# Binder design against the bifunctional adenosylcobalamin biosynthesis protein from Alteromonadales

Target sequence: MLSLYLGGARSGKSTLAEEAAFAVEAKGKRILYVATAERHPSMAERIELHQRRRPASWYCIEEPRALAQLLLNEGKPNTLILVDCLTLWLTNQLLAEADMALEQRKLLQVLAQVKSQAEVVLVSTEVGHGLIPDDALTQNYVAAAGELHQGIGEIADALWWCSAGRGIEVKTAQANSEGNHGQ

Starting binder: NRRARRIIEEFKAEARRLPPDADSKIMRIADMLLKIFDDDDDDDDDDDEALEWLDNLLSQVMKYARRARQ

The predicted pose of the binder on its target:
Amino acid sequence: MLSLYLGGARSGKSTLAEEAAFAVEAKGKRILYVATAERHPSMAERIELHQRRRPASWYCIEEPRALAQLLLNEGKPNTLILVDCLTLWLTNQLLAEADMALEQRKLLQVLAQVKSQAEVVLVSTEVGHGLIPDDALTQNYVAAAGELHQGIGEIADALWWCSAGRGIEVKTAQANSEGNHGQ
Amino acid sequence: NRRARRIIEEFKAEARRLPPDADSKIMRIADMLLKIFDDDDDDDDDDDEALEWLDNLLSQVMKYARRARQ
């Protein structure tokens, strides 16, 4: 099963996705949390953030770039993979000067394959709601993010729009299970 | 916004320590990303999710900027 939690930077999308993972763990599945950012120690120590939101029972992996390969390796029965977040993953592709279209196509192919073997929960930030700056770099990034979210939305079994700490399911899986939508 | 401004100010302080020939493309990408996400509708400046996301973004940018000199 593949689910996408999509919202603005302050929508509660990560918390809602984590709540869905808690419900799956309560049913005896292994939770693999994938952080797409690697924190820089000197900056992390200067910011008063809650760094421990996840239970000690969750396995945590930092994987900023090779997400498709991670999903192939870890996409096993009795596993939920929670990816937080795709927008940071896309940023890492841009910073590495990767072929973003190719990397997105690889990710989509792997997601379509893995979702039949494991539960995959994706968190992403919606960009382009406001006034988009006129420069080519910004427009290309916003377009790439939109294409990624659209491509995932086409293959996802559930799509959640998150706003102000609340999620609205805008796409329901055809074989819906009450245990899988975070209630 | 005070906590977000503090994170951005610390980022700018670290970026100023880079050599003048640091990859300006990486710094332009950072500026672009800050503009995209700074204009989001904010109704509370102590949202830990948004601050953690911002810190992760800027940490990744600095990591690539330093690596580009190596």

All structures and binding effects here are computed, and none is measured.

## E to H at position 10, E to T at 14, K to R at 63

Q: Is this mutant predicted to retain less affinity than the parent sequence, meaning the best binder so far?

A: Yes, much less. In the parent, binder E10 lies against target R46, while binder E14 and K63 form salt bridges with target R46 and E38. The mutant cannot be placed reliably. Removing both acids beside an arginine may be costly, but no swap is tested alone.

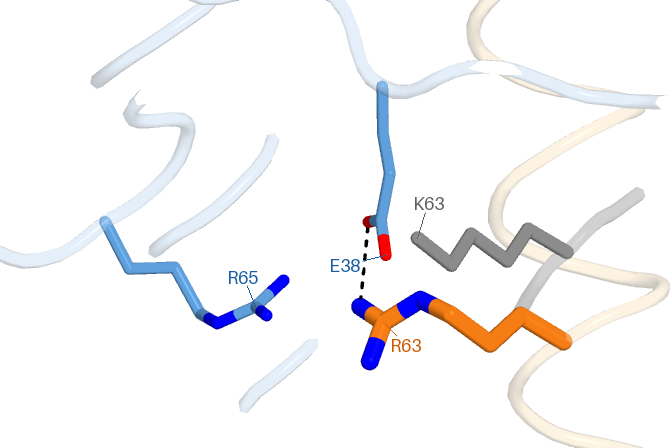
K to R at position 63 near target E38 and R65, with the old side chain gray, the new one orange and target residues blue. The close-ups each come from a single predicted structure, whose polar contacts are dashed; a bond that most other predictions lack is treated as absent in the text.

## R to N at position 28, I to V at 36, E to D at 52

Q: Does this mutant's modelled binding match, exceed or fall short of the parent's?

A: It falls far short, with no dependable placement. Binder R28 and E52 only graze the target, whereas I36, in the second helix, nestles against target V127, T138 and Y141. Valine may be too short for that patch.

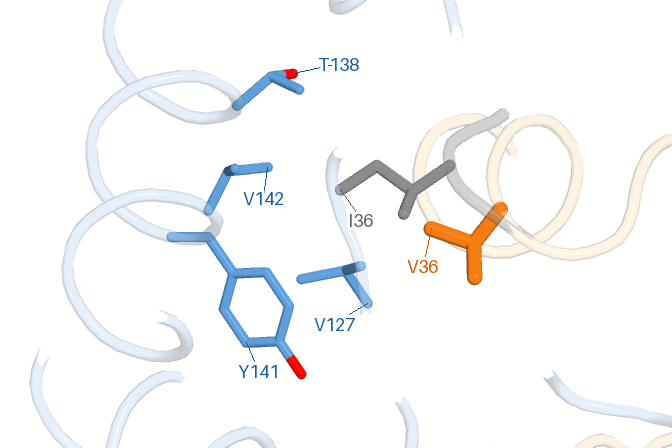
I to V at position 36, overlaid on the parent's pose, with target V127, T138, Y141 and V142.

## K to R at position 25

Q: If we introduce this swap, should we expect the binder to improve?

A: Yes, improvement is expected. Like the lysine, binder R25 forms a salt bridge with target E97, but it also hydrogen-bonds to the backbone of target L94 and L95. Arginine's longer reach and extra donors probably let it do both. This mutant becomes the parent.

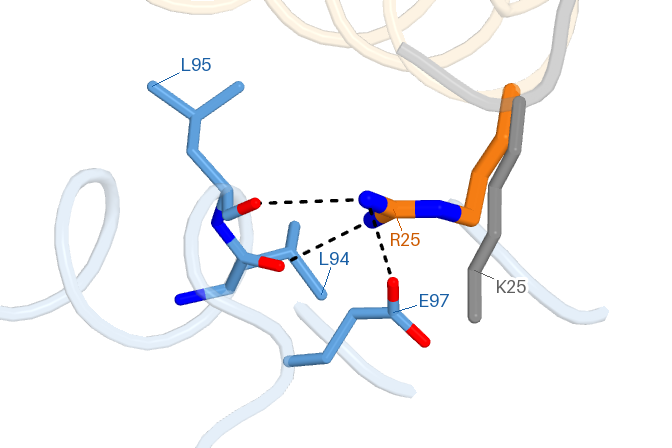
K to R at position 25 with target L94, L95 and E97.

## E to N at position 10, M to P at 32, Q to V at 60, R to Q at 66

Q: Is predicted binding diminished in this mutant?

A: Yes, severely, and its position on the target is uncertain. Proline may disrupt the helix where binder M32 meets target L137, T138 and Y141. Valine cannot reproduce the hydrogen bonds from binder Q60 to target N92 and the E38 backbone. Binder E10 and R66, polar partners of target R46 and H40, are replaced too.

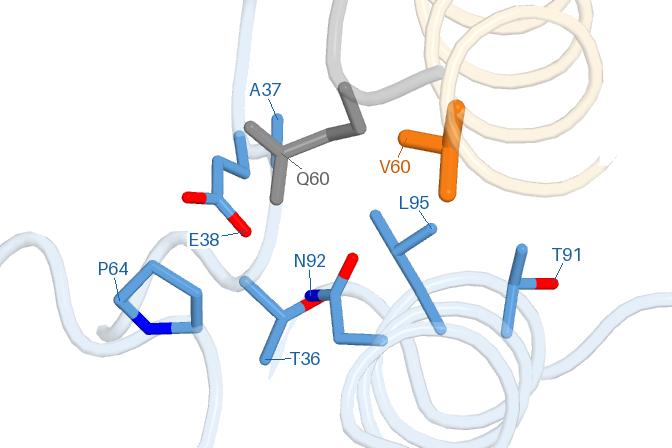
Q to V at position 60 with target residues including E38 and N92.

## E to N at position 52, L to V at 57, K to Y at 63

Q: Would replacing the parent with this mutant improve our predicted hit?

A: No, it is a setback. Binder V57 keeps leucine's contact with target L88 but no longer reaches T91. Binder Y63 trades the salt bridge to target E38 for contact with H40, and binder N52 meets target Q51. Those gains apparently do not cover the losses.

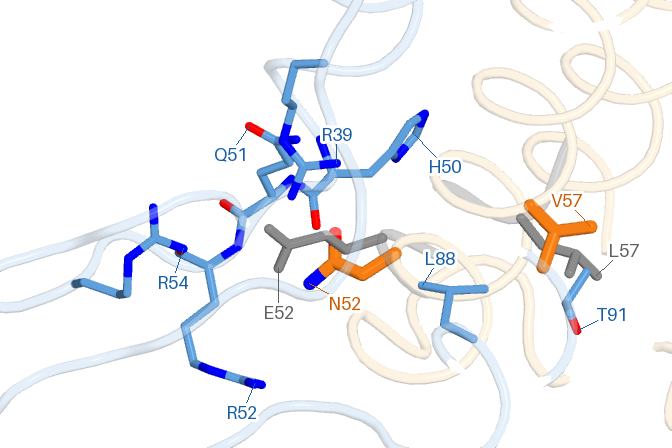
E to N at position 52 and L to V at 57, with target residues including Q51, L88 and T91.

## D to T at position 38, D to N at 47, E to A at 52, Y to H at 64

Q: How is this mutant predicted to fare against the parent?

A: It fares worse. Binder H64 gives up tyrosine's contact with target A96 but hydrogen-bonds to the backbone of L95. Binder A52 meets target H50, while binder positions 38 and 47 remain without stable contacts. The binder also shifts, and its I26 leaves target L95, so the cause is unclear.

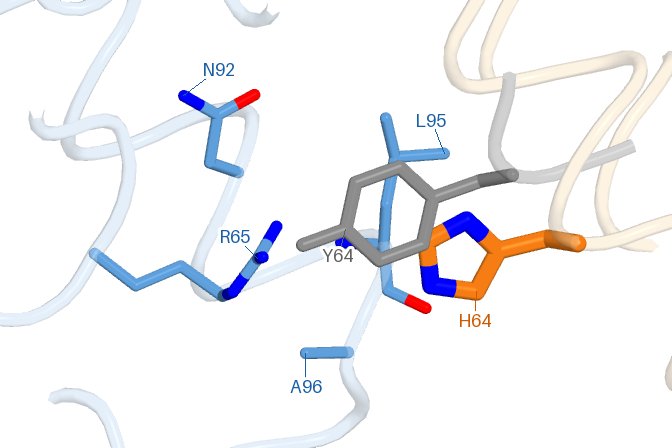
Y to H at position 64 with target R65, N92, L95 and A96.

## I to Q at position 36, D to W at 55, Q to L at 60, R to H at 66

Q: Does this mutant retain less computed affinity than the parent?

A: Yes, far less, and no reliable arrangement emerges. Binder Q36 brings a polar group to the largely hydrophobic patch around target V127, and binder L60 cannot make glutamine's hydrogen bonds. Binder W55 adds bulk near target L49, and binder R66 is no longer there to bond with target H40. Any of these could contribute.

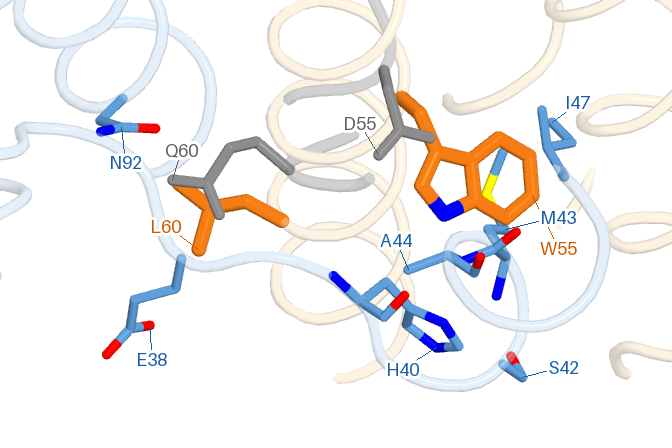
Q to L at position 60 and D to W at 55, overlaid on the parent's pose, with target residues including E38, I47 and N92.

## I to F at position 26, I to F at 36, D to E at 55

Q: Does this mutant match, exceed or fall short of the parent's predicted binding?

A: It falls short. Binder E55 gains hydrogen bonds to the backbone of target L49 and H50, and binder F26 still touches target L95. However, binder F36 loses target T138 and Y141, and binder R25 loses its backbone hydrogen bonds. The bulky rings may unseat the second helix.

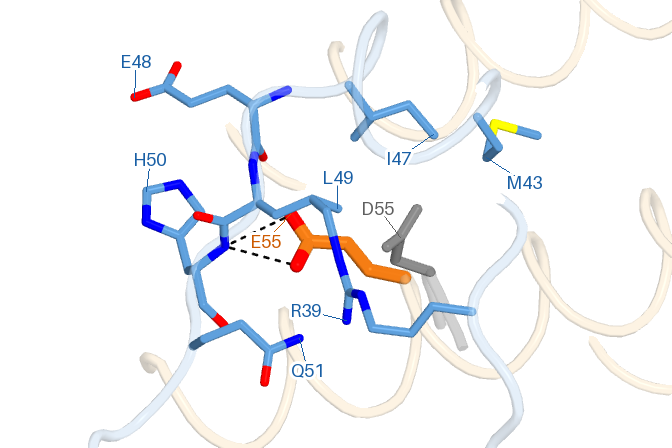
D to E at position 55 with target residues including I47, L49 and H50.

## D to S at position 47, M to L at 62, K to I at 63

Q: Should we expect these swaps to improve the binder?

A: Yes, a gain is expected. Binder L62 reaches target H40, which methionine does not steadily touch. Binder I63 rests against target E38 and H40, while binder R67 takes over the salt bridge to E38. The binder thus seems to add nonpolar contact without sacrificing charge pairing. Its S47 makes no lasting contact. All three swaps carry forward.

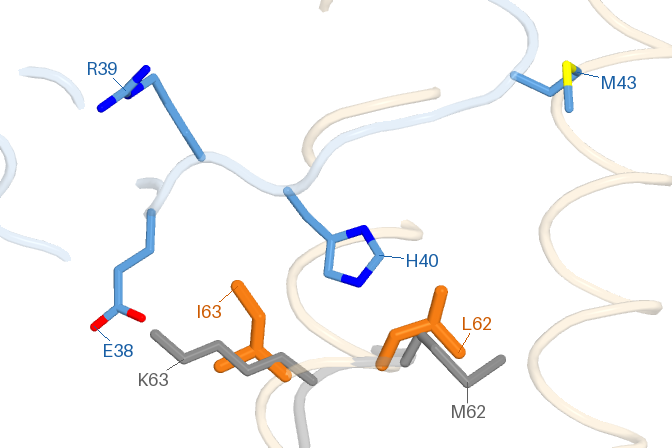
K to I at position 63 and M to L at 62, with target E38, R39, H40 and M43.

## D to E at position 46, Y to M at 64, R to N at 66

Q: Is modelled binding diminished in this mutant?

A: Yes, it is diminished. Binder E46 preserves the salt bridge to target R10, and binder M64 still touches target L95 and A96. Binder N66, however, loses the hydrogen bond to target H40, perhaps being too short. Binder R67 also approaches the like-charged target R65.

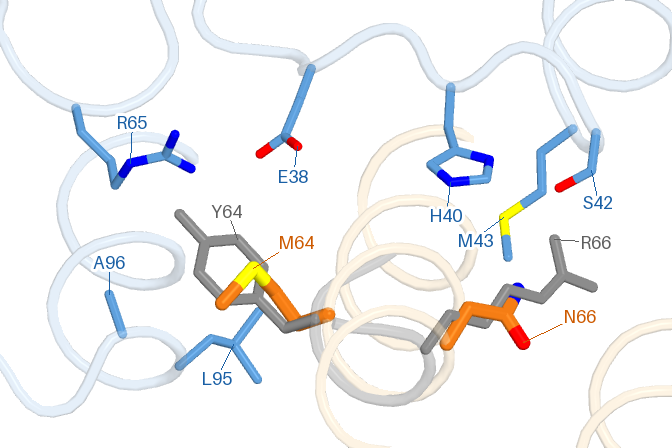
Y to M at position 64 and R to N at 66, with target residues including H40, L95 and A96.

## E to S at position 10, S to A at 59, Y to W at 64

Q: Would adopting this mutant improve our hit?

A: No, a setback is predicted. Binder W64 adds contact with target R65 and a hydrogen bond to N92. Binder S10 trades target M43 for a hydrogen bond to R46, and binder A59 stays against target H40. Elsewhere, binder E52 and V61 lose target R54 and L95, respectively, which may outweigh the gains.

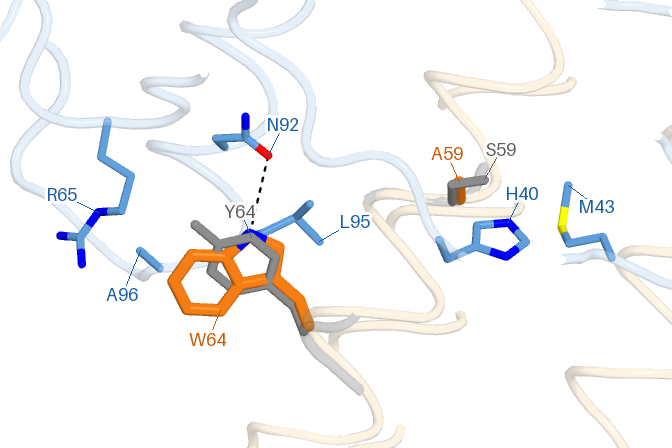
Y to W at position 64 and S to A at 59, with target residues including H40, R65 and N92.

## R to N at position 6, E to N at 49, W to Y at 53

Q: How does this mutant's computed binding compare with the parent's?

A: It fares much worse. Binder E49 hydrogen-bonds to the backbone of target K13, S14 and T15, where amide groups should welcome a carboxylate. The shorter, neutral N49 loses that anchor. Binder Y53 touches target C85 instead of L88 and T125, and binder N6 loses only a marginal contact with target I47.

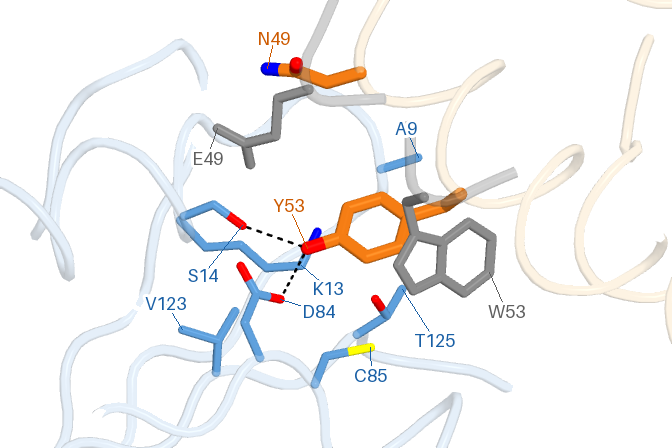
E to N at position 49 and W to Y at 53, with target residues including K13, S14, C85 and T125.

## R to I at position 6, R to L at 28, L to T at 62

Q: Is this mutant predicted to retain less affinity than the parent?

A: Yes, much less, with no trustworthy placement. Binder L62 lies against target H40, which the smaller threonine may cover poorly. The two binder arginines merely brush target I47 and L137, so the contacts do not explain so large a drop.

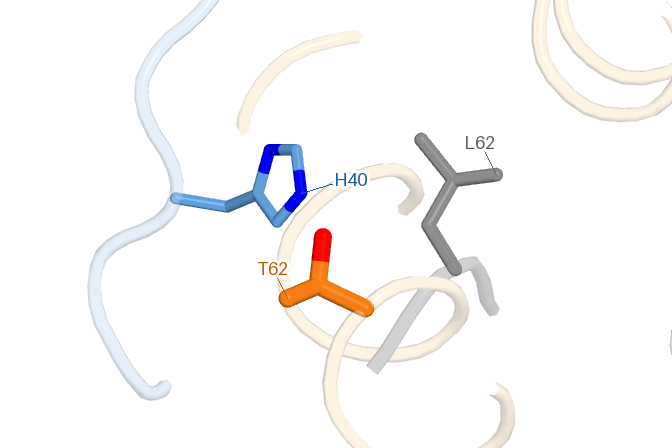
L to T at position 62, overlaid on the parent's pose, with target H40.

## R to E at position 3, W to D at 53, D to S at 55, V to L at 61

Q: Does this mutant's expected binding match, exceed or fall short of the parent's?

A: It falls far short, and its placement is unresolved. Binder D53 puts a small charged group where tryptophan meets target L88 and T125, a plausible cause. The other swaps alter binder residues that graze target L49, hydrogen-bond to S42 and touch L95, respectively.

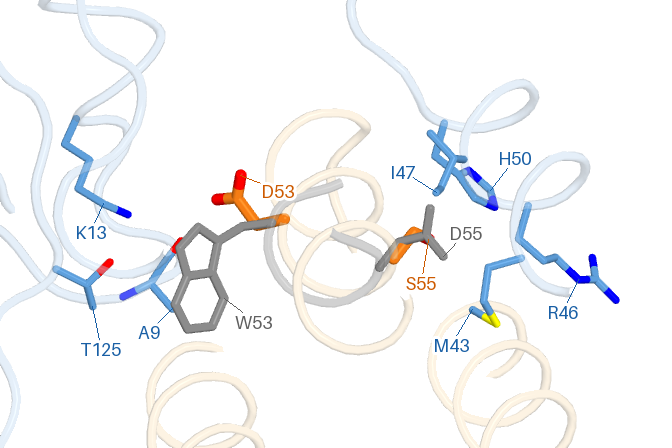
D to S at position 55 and W to D at 53, with target residues including M43, I47 and T125.

## D to P at position 42, L to Q at 57, Y to H at 64, R to E at 66

Q: If we make these swaps, should we expect improvement?

A: Yes, the binder is expected to improve. Binder Q57 keeps leucine's contacts with target L88 and T91 and adds a hydrogen bond to T91. Binder H64 bonds to the target L95 backbone, binder E66 keeps the bond to target H40, and binder P42 drops a faint contact with target R10. H64 also appears in an earlier, weaker mutant, so its own value is uncertain. All four swaps carry forward.

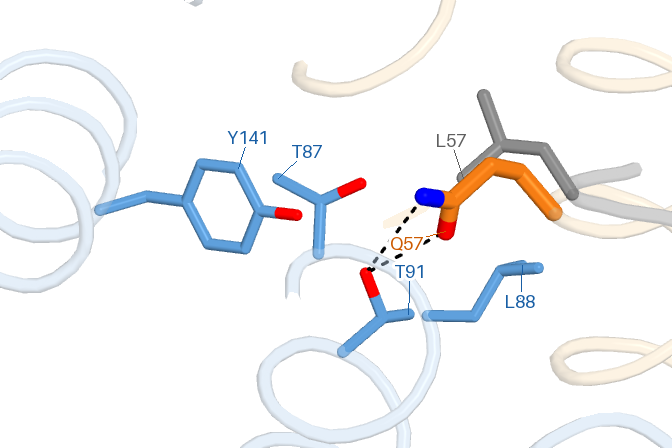
L to Q at position 57 with target T87, L88, T91 and Y141.

## I to L at position 7, P to M at 19, D to A at 55

Q: Is predicted binding diminished in this mutant?

A: No, it is enhanced. Binder L7 settles against target M43 and I47, where isoleucine only skims the surface. Binder A55 lets go of target M43 but stays on I47, removing a charge from a hydrophobic patch, which may help. Binder M19, like the proline, has no stable contact. These swaps are kept.

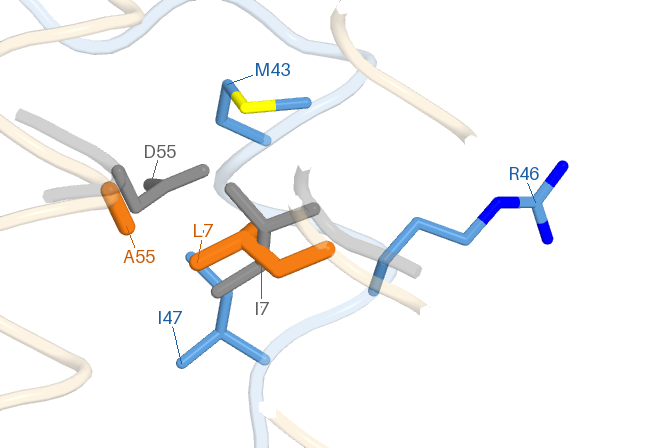
D to A at position 55 and I to L at 7, with target M43, R46 and I47.

## What the target wants

The last mutant is the best overall, predicted to bind far better than the starting design.

Final sequence: NRRARRLIEEFKAEARRLMPDADSRIMRIADMLLKIFDDDDPDDDDSDEALEWLANQLSQVLIHAERARQ

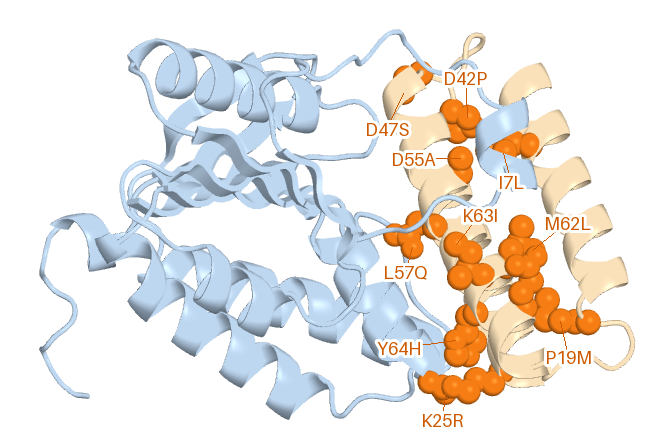
The whole final complex, with the target pale blue, the binder pale orange and side chains that differ from the start as orange spheres.

The predictions favor nonpolar binder residues on two target patches: L7, F11, A55 and L58 around target M43 and I47, and I29, M32 and I36 along target L94, L95, V127 and Y141. Binder L62 and I63 add cover for target H40.

They also favor well-placed polar anchors. Binder R25, the only swap tested alone, reaches target E97 and the neighboring backbone. Binder E49 meets the backbone around target G12 and K13, binder W53 sits against target T125, and binder Q57 and Q60 hydrogen-bond to target T91 and N92. Binder E10 and R67 pair with target R46 and E38, while either arginine or glutamate at binder position 66 can reach target H40.

The predictions argue against replacing binder E10, I36, E49, W53 or Q60, putting proline in the second helix, or shortening binder residue 57 to valine. Because those swaps come in groups, these cautions remain inferences.